Mutating an antibody Fv against an ABM domain-containing protein

The target, an ABM domain-containing protein from the Bacteroidota/Chlorobiota group: MNRILFQINYDVFPDKREEYIQTIKELESYMRSHTDHNYMVVEDKNKTNSFTEVYILKDEAEFDGMEDEMDDTIYSLTTKILSQYVVDGKTRYSTFYEVN

The starting Fv: VH: QVQLLESGGKLVKPGGSLRLSCAASGFTFSKRSMIWIRQAPGKGLEWISYINGSGTTIIYADSLMGRFTISRDNAKNSLYLQMNSLRTEDTAVYYCARDGGFLAALAFAPYGLEHWGQGTLVTVSS VL: DIVMTQSPLSLPVTPGEPASISCRSSQSLLYKDVASLLEWYLQKPGQSPQLLIYLVHLRASGVPDRFSGSGSGTDFTLKISRVEAEDAGVYYCMQSLEYPYTFGGGTKVEIK

A model of the two together, with the target as the first chain:
């Protein structure tokens, strides 16, 4: 089975940038200590305030199972980001399969 | 494509029993919470029951007073509602819905009921 | 149970005109100081309900930008900037803060 690269891209309001970064760093730290996912957050080199959450997943089963890892902390942080920091609540996502 | 399809609605007499089914496809059914909602003719929407993915958490609206039982068979991708001691006020279209959330960044945050079945009509009449 | 109250019950609208629907909850829908868990649904004649708005102000996929939601705490509003014929139906608000999820009584939007 090929690994899966899953990406979630969105734009953050310029006046919410600092609040967003504090929140996403908290989420990233929590994800690394409470889940098995390889997870990171990056910013587009050419588009300020365009951020991408990146997951590297072992297989389809891990991808399908992401919802089972929801807890109160992840739900609270994700809801805060989407509701308060993301322009129009608009997210863009892409799924890629590792080439072997 | 997420698909939900209710079945089993029919005319029954008061005091009777009926079992509704909801066939699910297009997602990992065993990982998703499911909800029954009903709508009496010409009336609004009423949430009636919830069951989590594993079936270990079940919640009912108080108005049902123990007459209905929600269950699931994850091997068959099916949700059920067993209705007993039916009353005329149970006449309604019954919908199954997948509890909210969507895949992307929000796979961890179930928001809203995006996926509903088409409904199945239960008529309780003499 | 959280009681959801909608107004008006019926809203006749001329095509191209704005529409506004109010929803009030019996208690705050604010979840942990991050967001209110309030949604809007449209049920067109003969159809299942469809999600329009979640988290008060975020449009569901495929929902046109003429629909907008606002509010906080206990008072919420759905606005349609220019009503089209396809917008006819019954609009429901719903809280998803706690079980049982509860709906408003509905607002029937009719195109004149």
């Amino acid at each position: 089975m090929n690994r899966i690269l899953f990406q979630i891209n969105y734009d953050v309001f310029p006046d919410k940038r600092e609040e967003y970064i504090q929140t996403i760093k908290e989420l990233e730290s929590y994800m690394r200590s409470h889940t098995d996912h390889n997870y990171m957050v990056v910013e587009d080199k050419n588009k300020t305030n365009s951020f991408t959450e990146v997951y590297i997943l072992k297989d389809e089963a891990e991808f399908d199972g992401m919802e089972d890892e929801m807890d109160d902390t992840i739900y609270s942080l994700t809801t805060k980001i989407l509701s308060q920091y993301v322009v129009d609540g608009k997210t863009r996502y892409s799924t890629f399969y590792e080439v072997n | 494509q997420v698909q939900l399809l209710e079945s089993g609605g029919k005319l029954v007499k008061p005091g009777g029993s009926l079992r509704l089914s909801c066939a699910a496809s297009g997602f990992t059914f065993s990982k998703r919470s499911m909800i029954w909602i009903r709508q009496a003719p010409g009336k609004g929407l009423e949430w009636i029951s919830y069951i989590n993915g594993s079936g270990t958490t079940i919640i009912y609206a108080d108005s049902l007073m123990g007459r209905f039982t929600i269950s699931r068979d994850n091997a068959k991708n099916s949700l059920y509602l067993q209705m007993n001691s039916l009353r005329t006020e149970d006449t309604a279209v019954y919908y199954c819905a997948r509890d909210g959330g969507f895949l992307a960044a929000l796979a961890f945050a179930p928001y809203g009921l995006e996926h509903w079945g088409q409904g199945t009509l239960v008529t309780v009449s003499s | 149970d959280i009681v959801m109250t909608q107004s008006p019950l019926s809203l006749p609208v001329t095509p191209g005109e704005p529409a506004s629907i109010s929803c009030r909850s019996s208690q705050s829908l604010l979840y942990k100081d991050v967001a209110s868990l309030l949604e809007w649904y449209l049920q067109k004649p003969g159809q299942s309900p469809q999600l329009l708005i979640y988290l008060v102000h975020l449009r569901a996929s495929g929902v046109p930008d003429r629909f907008s939601g606002s509010g906080s705490g206990t008072d919420f509003t759905l606005k349609i900037s220019r009503v089209e014929a396809e917008d006819a139906g019954v609009y429901y608000c719903m809280q998803s803060l706690e079980y049982p999820y509860t709906f408003g009584g509905g607002t029937k939007v009719e195109i004149k």

At the outset, the light chain's CDR-L1 and one tyrosine of the heavy chain's CDR-H3 meet a helical stretch of the target from D72 to Q84, while CDR-L2 reaches S83 and the loop residue G89. Binder residues carry H: (heavy) or L: (light), target residues have no prefix, and numbering is sequential along each chain. All structures and binding outcomes here are computed predictions, not measurements. Each step is compared with the baseline, the best design so far.

Would you expect L:Y31S to destabilise the complex? Yes, it is predicted to, so the baseline stays. The CDR-L1 tyrosine lies against Y75 and S76, whereas serine makes no lasting contact. The ring probably covers helix surface that a small side chain cannot reach.

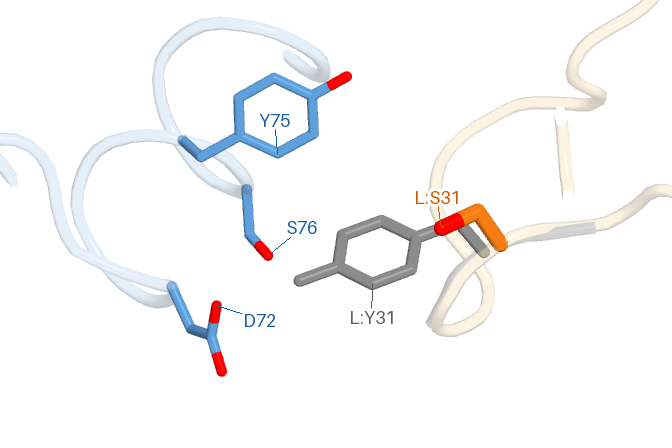
L:Y31S beside D72, Y75 and S76, with the old side chain gray, the new one orange and target residues blue. Here and below, any dashes link polar atoms that lie close in one sampled model; a bond that most other predictions lack is treated as absent in the text.

Is the variant with H:A107K, H:F108Y, H:P110W and L:L58K a stronger or weaker binder than the baseline? Far weaker, by prediction, and it is dropped. The three CDR-H3 positions have no stable contacts beforehand, and L:L58 rests on G89. The variant cannot be placed reliably on the target, so contacts cannot explain the loss.

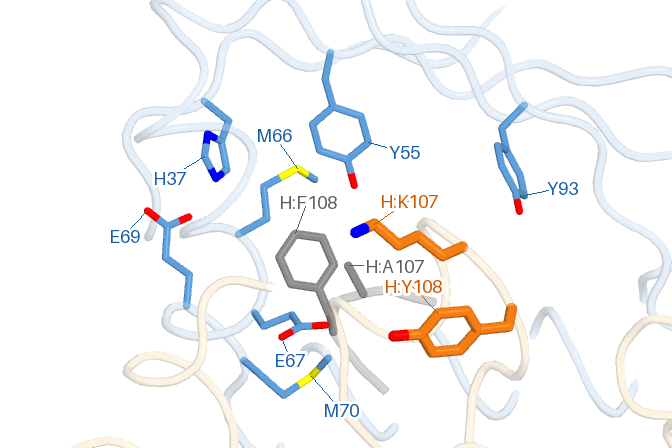
H:F108Y and H:A107K, laid onto the baseline pose near Y55, M66, E67, M70 and Y93.

Does H:A107H with L:L37I hurt binding? No, predicted binding is essentially unchanged, and the baseline stands. Unlike alanine, the histidine grazes F6, F63 and Y93. L:I37 loses a faint touch on Y75, and L:Y54 gains a hydrogen bond to the G89 backbone. These small changes may cancel or simply matter little.

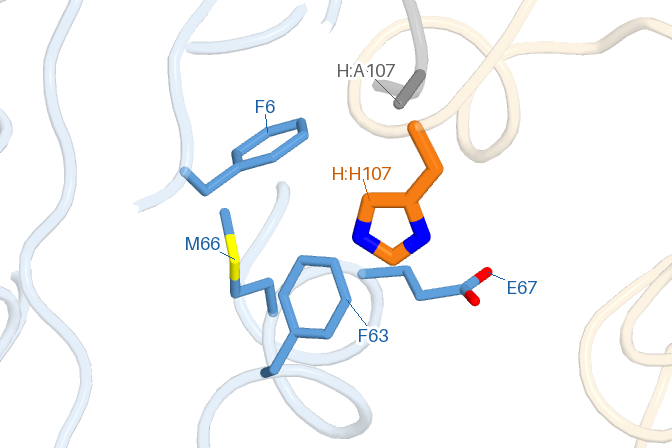
H:A107H near F6, F63, M66 and E67, with the old binder laid onto the new pose.

Is it true, as a colleague thinks, that the H:F108A variant binds more poorly? No, modelled binding is comparable, and the baseline stays. In this pose the phenylalanine has no regular partner, so removing its ring presumably costs little. Alanine contacts Y93 without evident benefit.

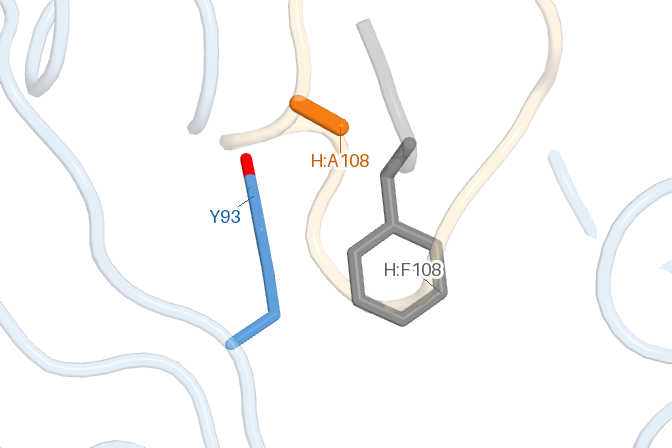
H:F108A beside Y93, with the old binder laid onto the new pose.

If you introduce H:F108L, H:A109T, L:D33E and L:L58Y, does binding go down? Yes, predicted binding drops, and none is kept. H:L108 gains F6 and Y93, H:T109 stays out of contact, and L:E33 only brushes Q84, as aspartate does. L:Y58 extends from G89 to S83 and D88 and hydrogen-bonds to the L82 and S83 backbones. The pose shifts, and these added contacts leave the decline unexplained.

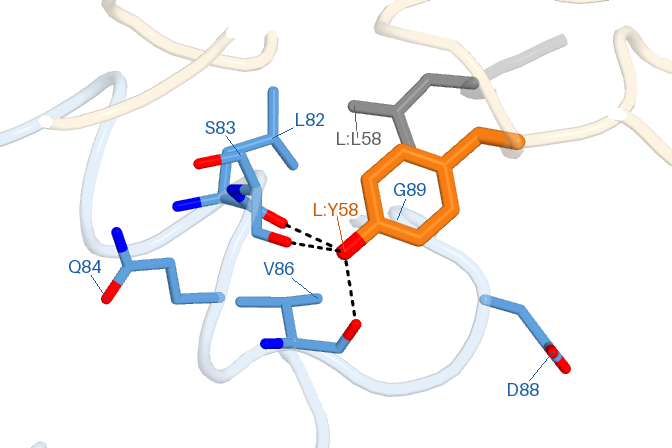
L:L58Y beside L82, S83, D88 and G89.

Would you expect H:A105G with L:V34I to destabilise the complex? No, it is predicted to be more stable and becomes the baseline. The larger isoleucine keeps valine's contacts with T79, K80 and Q84 and adds S76. Glycine, like alanine, touches the target only lightly, but its flexibility may let CDR-H3 settle differently. As the pose shifts, H:Y111 leaves Y75 and T79, while H:K31 meets F63, H:N52 bonds to E67 and H:F102 reaches the strand residue F6. Neither mutation can be credited alone.

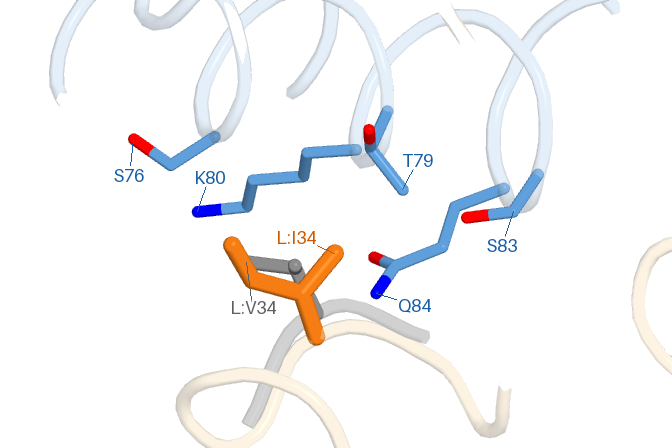
L:V34I against S76, T79, K80 and Q84.

Is the variant with H:G53R, H:G105E, H:L106H and H:P110Y stronger or weaker? Weaker in the prediction, so it is set aside. H:R53 in CDR-H2 gains a salt bridge to D68. However, position 106 trades I8, Y10, T78, I81 and T91 for F63, position 110 loses Y75 and T79, and H:E105 finds no partner. The lost nonpolar packing plausibly outweighs the new charge pair.

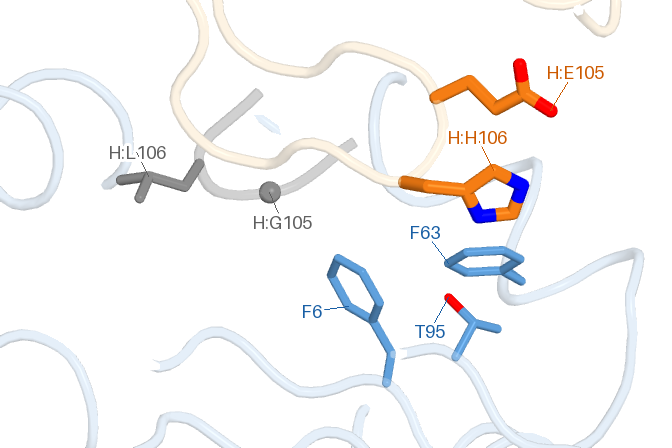
H:L106H and H:G105E near F6, F63 and T95, with the old binder laid onto the new pose.

Does H:K31R hurt binding? No, it is predicted to help and is carried forward. This CDR-H1 lysine lies against F63, bonds to its backbone and pairs with D64. Arginine gives up the backbone bond but keeps the packing and bridges both E60 and D64. Its broad charged group seems suited to acids a helical turn apart.

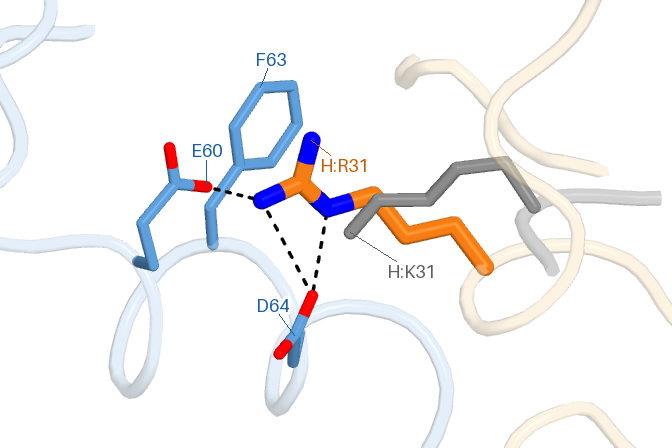
H:K31R beside E60, F63 and D64.

Is a colleague right to expect poorer binding from H:L106P? Yes, computed binding is weaker, so leucine stays. Its light contacts with I8 and Y93 vanish, and further along CDR-H3, H:A109, H:P110 and H:Y111 lose L82, T79 and T91 respectively. Proline may constrain this version of the loop unfavorably.

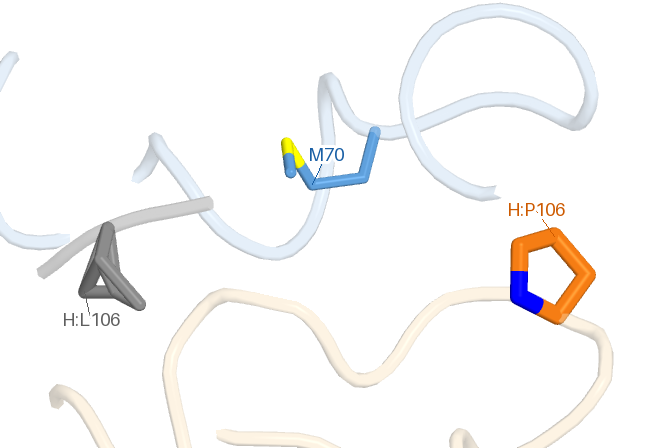
H:L106P near M70, with the old binder laid onto the new pose.

If you introduce H:S30R, H:R31Q, H:A104E and L:V56A, does binding go down? No, predicted binding rises, giving a new baseline. H:R30 takes over the salt bridges to E60 and D64, where serine hardly reaches D64. H:Q31 keeps F63 and hydrogen-bonds to D64. Position 104 goes from glancing contacts to a backbone hydrogen bond with Y93, and L:A56, like valine, stays off the target. Fuller use of the acidic helix may help, though no mutation is isolated.

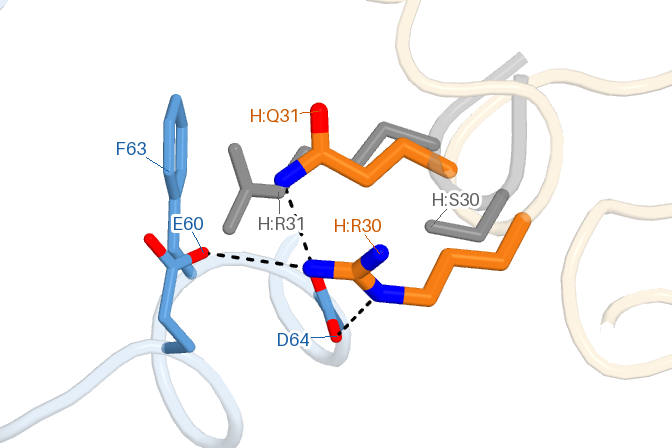
H:R31Q and H:S30R against E60, F63 and D64.

Would you expect H:G105A with L:I34V to destabilise the complex? Yes, this reversal is predicted to, and it is discarded. Valine loses S76. Alanine rests on Y75 in place of glycine's backbone bonds to T91 and Y93, and H:Y111 returns to Y75 and T79 as the pose shifts. CDR-H3 appears to give up part of its hold on the strands.

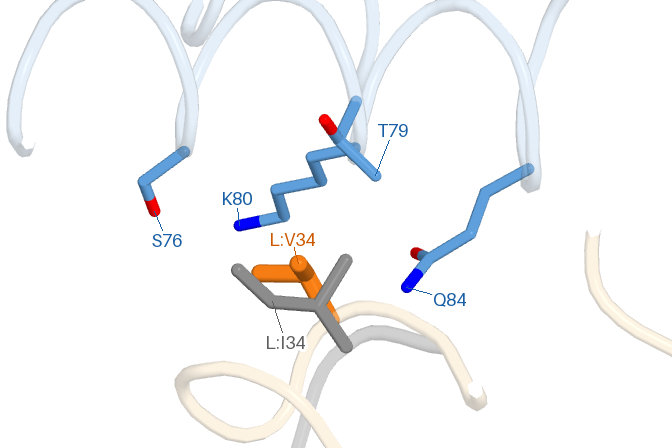
L:I34V beside S76, T79, K80 and Q84.

Is the H:F108Y variant stronger or weaker than the baseline? Weaker, as modelled, so phenylalanine remains. By now that ring sits against M66, M70 and I74. Tyrosine moves to a patch including I8, Y10, I81 and L82 and hydrogen-bonds to E53, while H:L106 loses Y10, I81 and L82. The hydroxyl probably suits the methionine-rich surface poorly, and the relocated ring seems to displace the leucine.

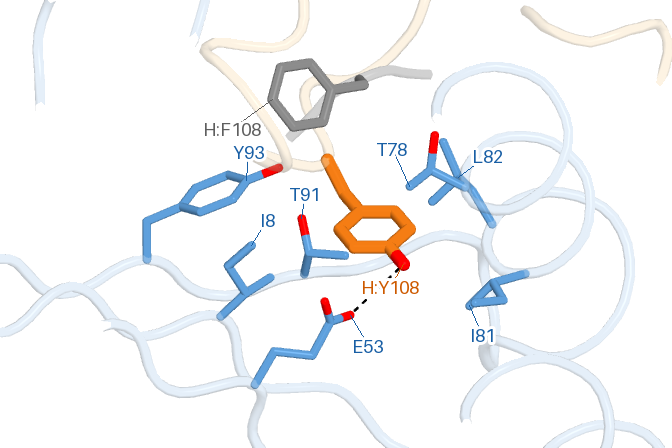
H:F108Y among I8, E53, I81, L82 and Y93, with the old binder laid onto the new pose.

Does H:L106P with L:S36D hurt binding? No, it helps in the prediction, and both join the baseline. Leucine contacts Y10, T78, I81 and L82, whereas proline lies against M66, E67 and M70. H:F102 moves from M66 and E67 onto F6 and I8. Neither L:S36 nor L:D36 makes a persistent contact. Since proline alone fared worse earlier, the difference may come from the intervening mutations or an indirect effect of the aspartate.

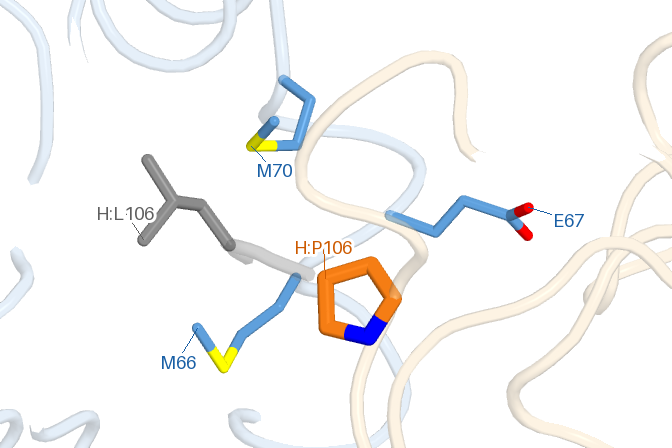
H:L106P against M66, E67 and M70, with the old binder laid onto the new pose.

Is it true, as a colleague suspects, that H:L103P weakens binding? No, predicted binding is comparable, and the baseline holds. Leucine makes a backbone hydrogen bond to Y93. Proline, which has no amide hydrogen, leans on Y93 instead, apparently an even trade.

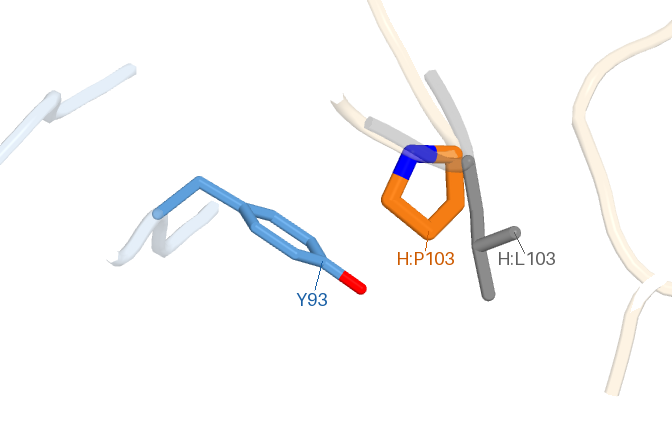
H:L103P beside Y93.

If you introduce H:F108V and L:A35K, does binding go down? Yes, predicted binding falls sharply, and neither is kept. Phenylalanine now nestles among F6, I8, Y55, M66 and M70, while valine only skims M70, Y75 and T78. Lysine firms up a slight contact with S83, but H:F102 loses T91 and R92, and H:A109 loses L82. An underfilled hydrophobic pocket is a likely cause, although the lysine may contribute.

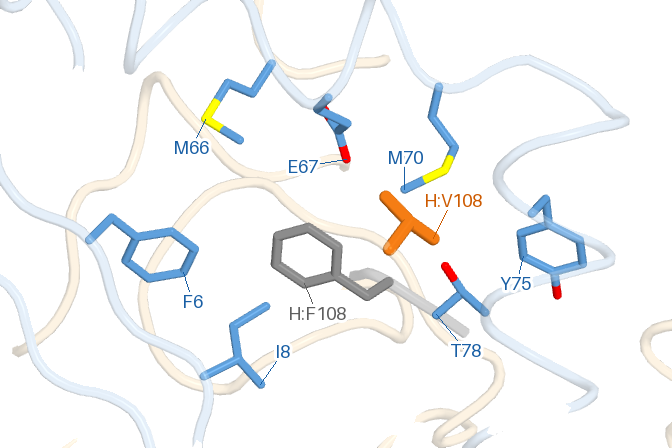
H:F108V among F6, I8, M66, M70, Y75 and T78.

Is the variant with H:Q31N, H:Y50S, H:G105A and H:P106R stronger or weaker? Far weaker by prediction, so the baseline stays. The shorter H:N31 still touches D64 but loses the hydrogen bond and F63. H:S50 loses a faint contact with E67, position 105 grazes Y93 instead of F63, and H:R106 abandons M66, E67 and M70. The pose shifts and H:F102 leaves I8 and T91, suggesting a disrupted CDR-H3 that cannot be blamed on any one mutation.

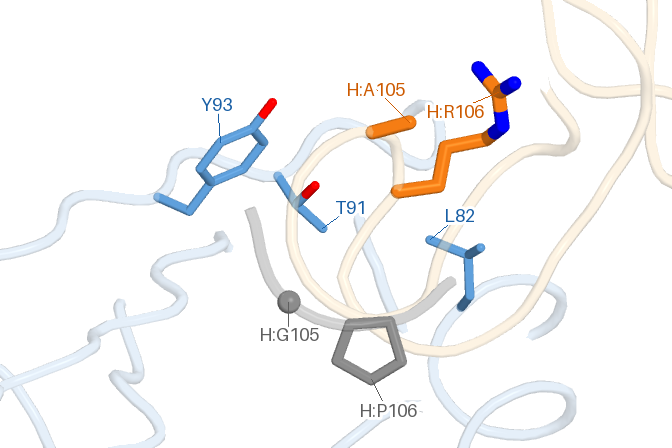
H:P106R and H:G105A near L82, T91 and Y93, with the old binder laid onto the new pose.

The best design is the baseline reached with H:L106P and L:S36D. Relative to the start it carries H:S30R, H:K31Q, H:A104E, H:A105G, H:L106P, L:V34I and L:S36D. It is predicted to bind far better, with a confidently modelled interface.

Its sequence: VH: QVQLLESGGKLVKPGGSLRLSCAASGFTFRQRSMIWIRQAPGKGLEWISYINGSGTTIIYADSLMGRFTISRDNAKNSLYLQMNSLRTEDTAVYYCARDGGFLEGPAFAPYGLEHWGQGTLVTVSS VL: DIVMTQSPLSLPVTPGEPASISCRSSQSLLYKDIADLLEWYLQKPGQSPQLLIYLAHLRASGVPDRFSGSGSGTDFTLKISRVEAEDAGVYYCMQSLEYPYTFGGGTKVEIK

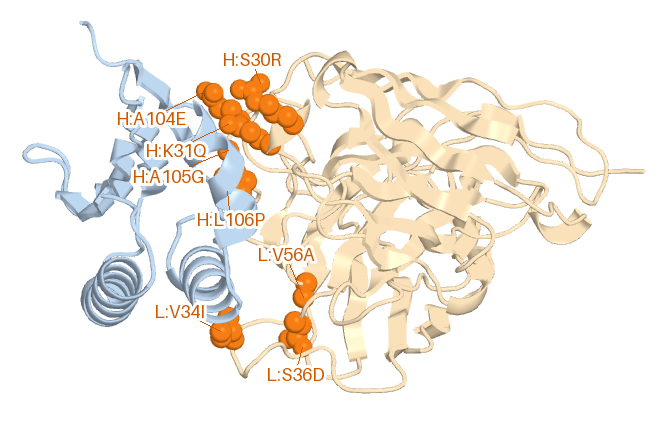
The whole final complex, with the target pale blue, the binder pale orange and side chains that differ from the start as orange spheres.

The predictions favor a binder that sets a largely nonpolar CDR-H3 against the target's strands and helices. That means phenylalanine at H:102 against F6, I8 and Y93, phenylalanine at H:108 against F6, I8, Y55, M66 and M70, and H:A109 to H:Y111 lying along Y75, T79 and L82. Glycine at H:105 is present in every improved design, whereas proline at H:106 is favored only in context.

On one flank, the predictions favor a CDR-H1 arginine spanning E60 and D64, with polar neighbors bonding to D64, E67 and D68. On the other, they favor tyrosine at L:31 over Y75 and S76 and isoleucine at L:34 along the same helix, with L:K32 paired to D72. They argue against shrinking L:Y31, against shrinking H:F108 or adding a hydroxyl once it is seated, and against combinations that put a side chain at H:105 or histidine or arginine at H:106.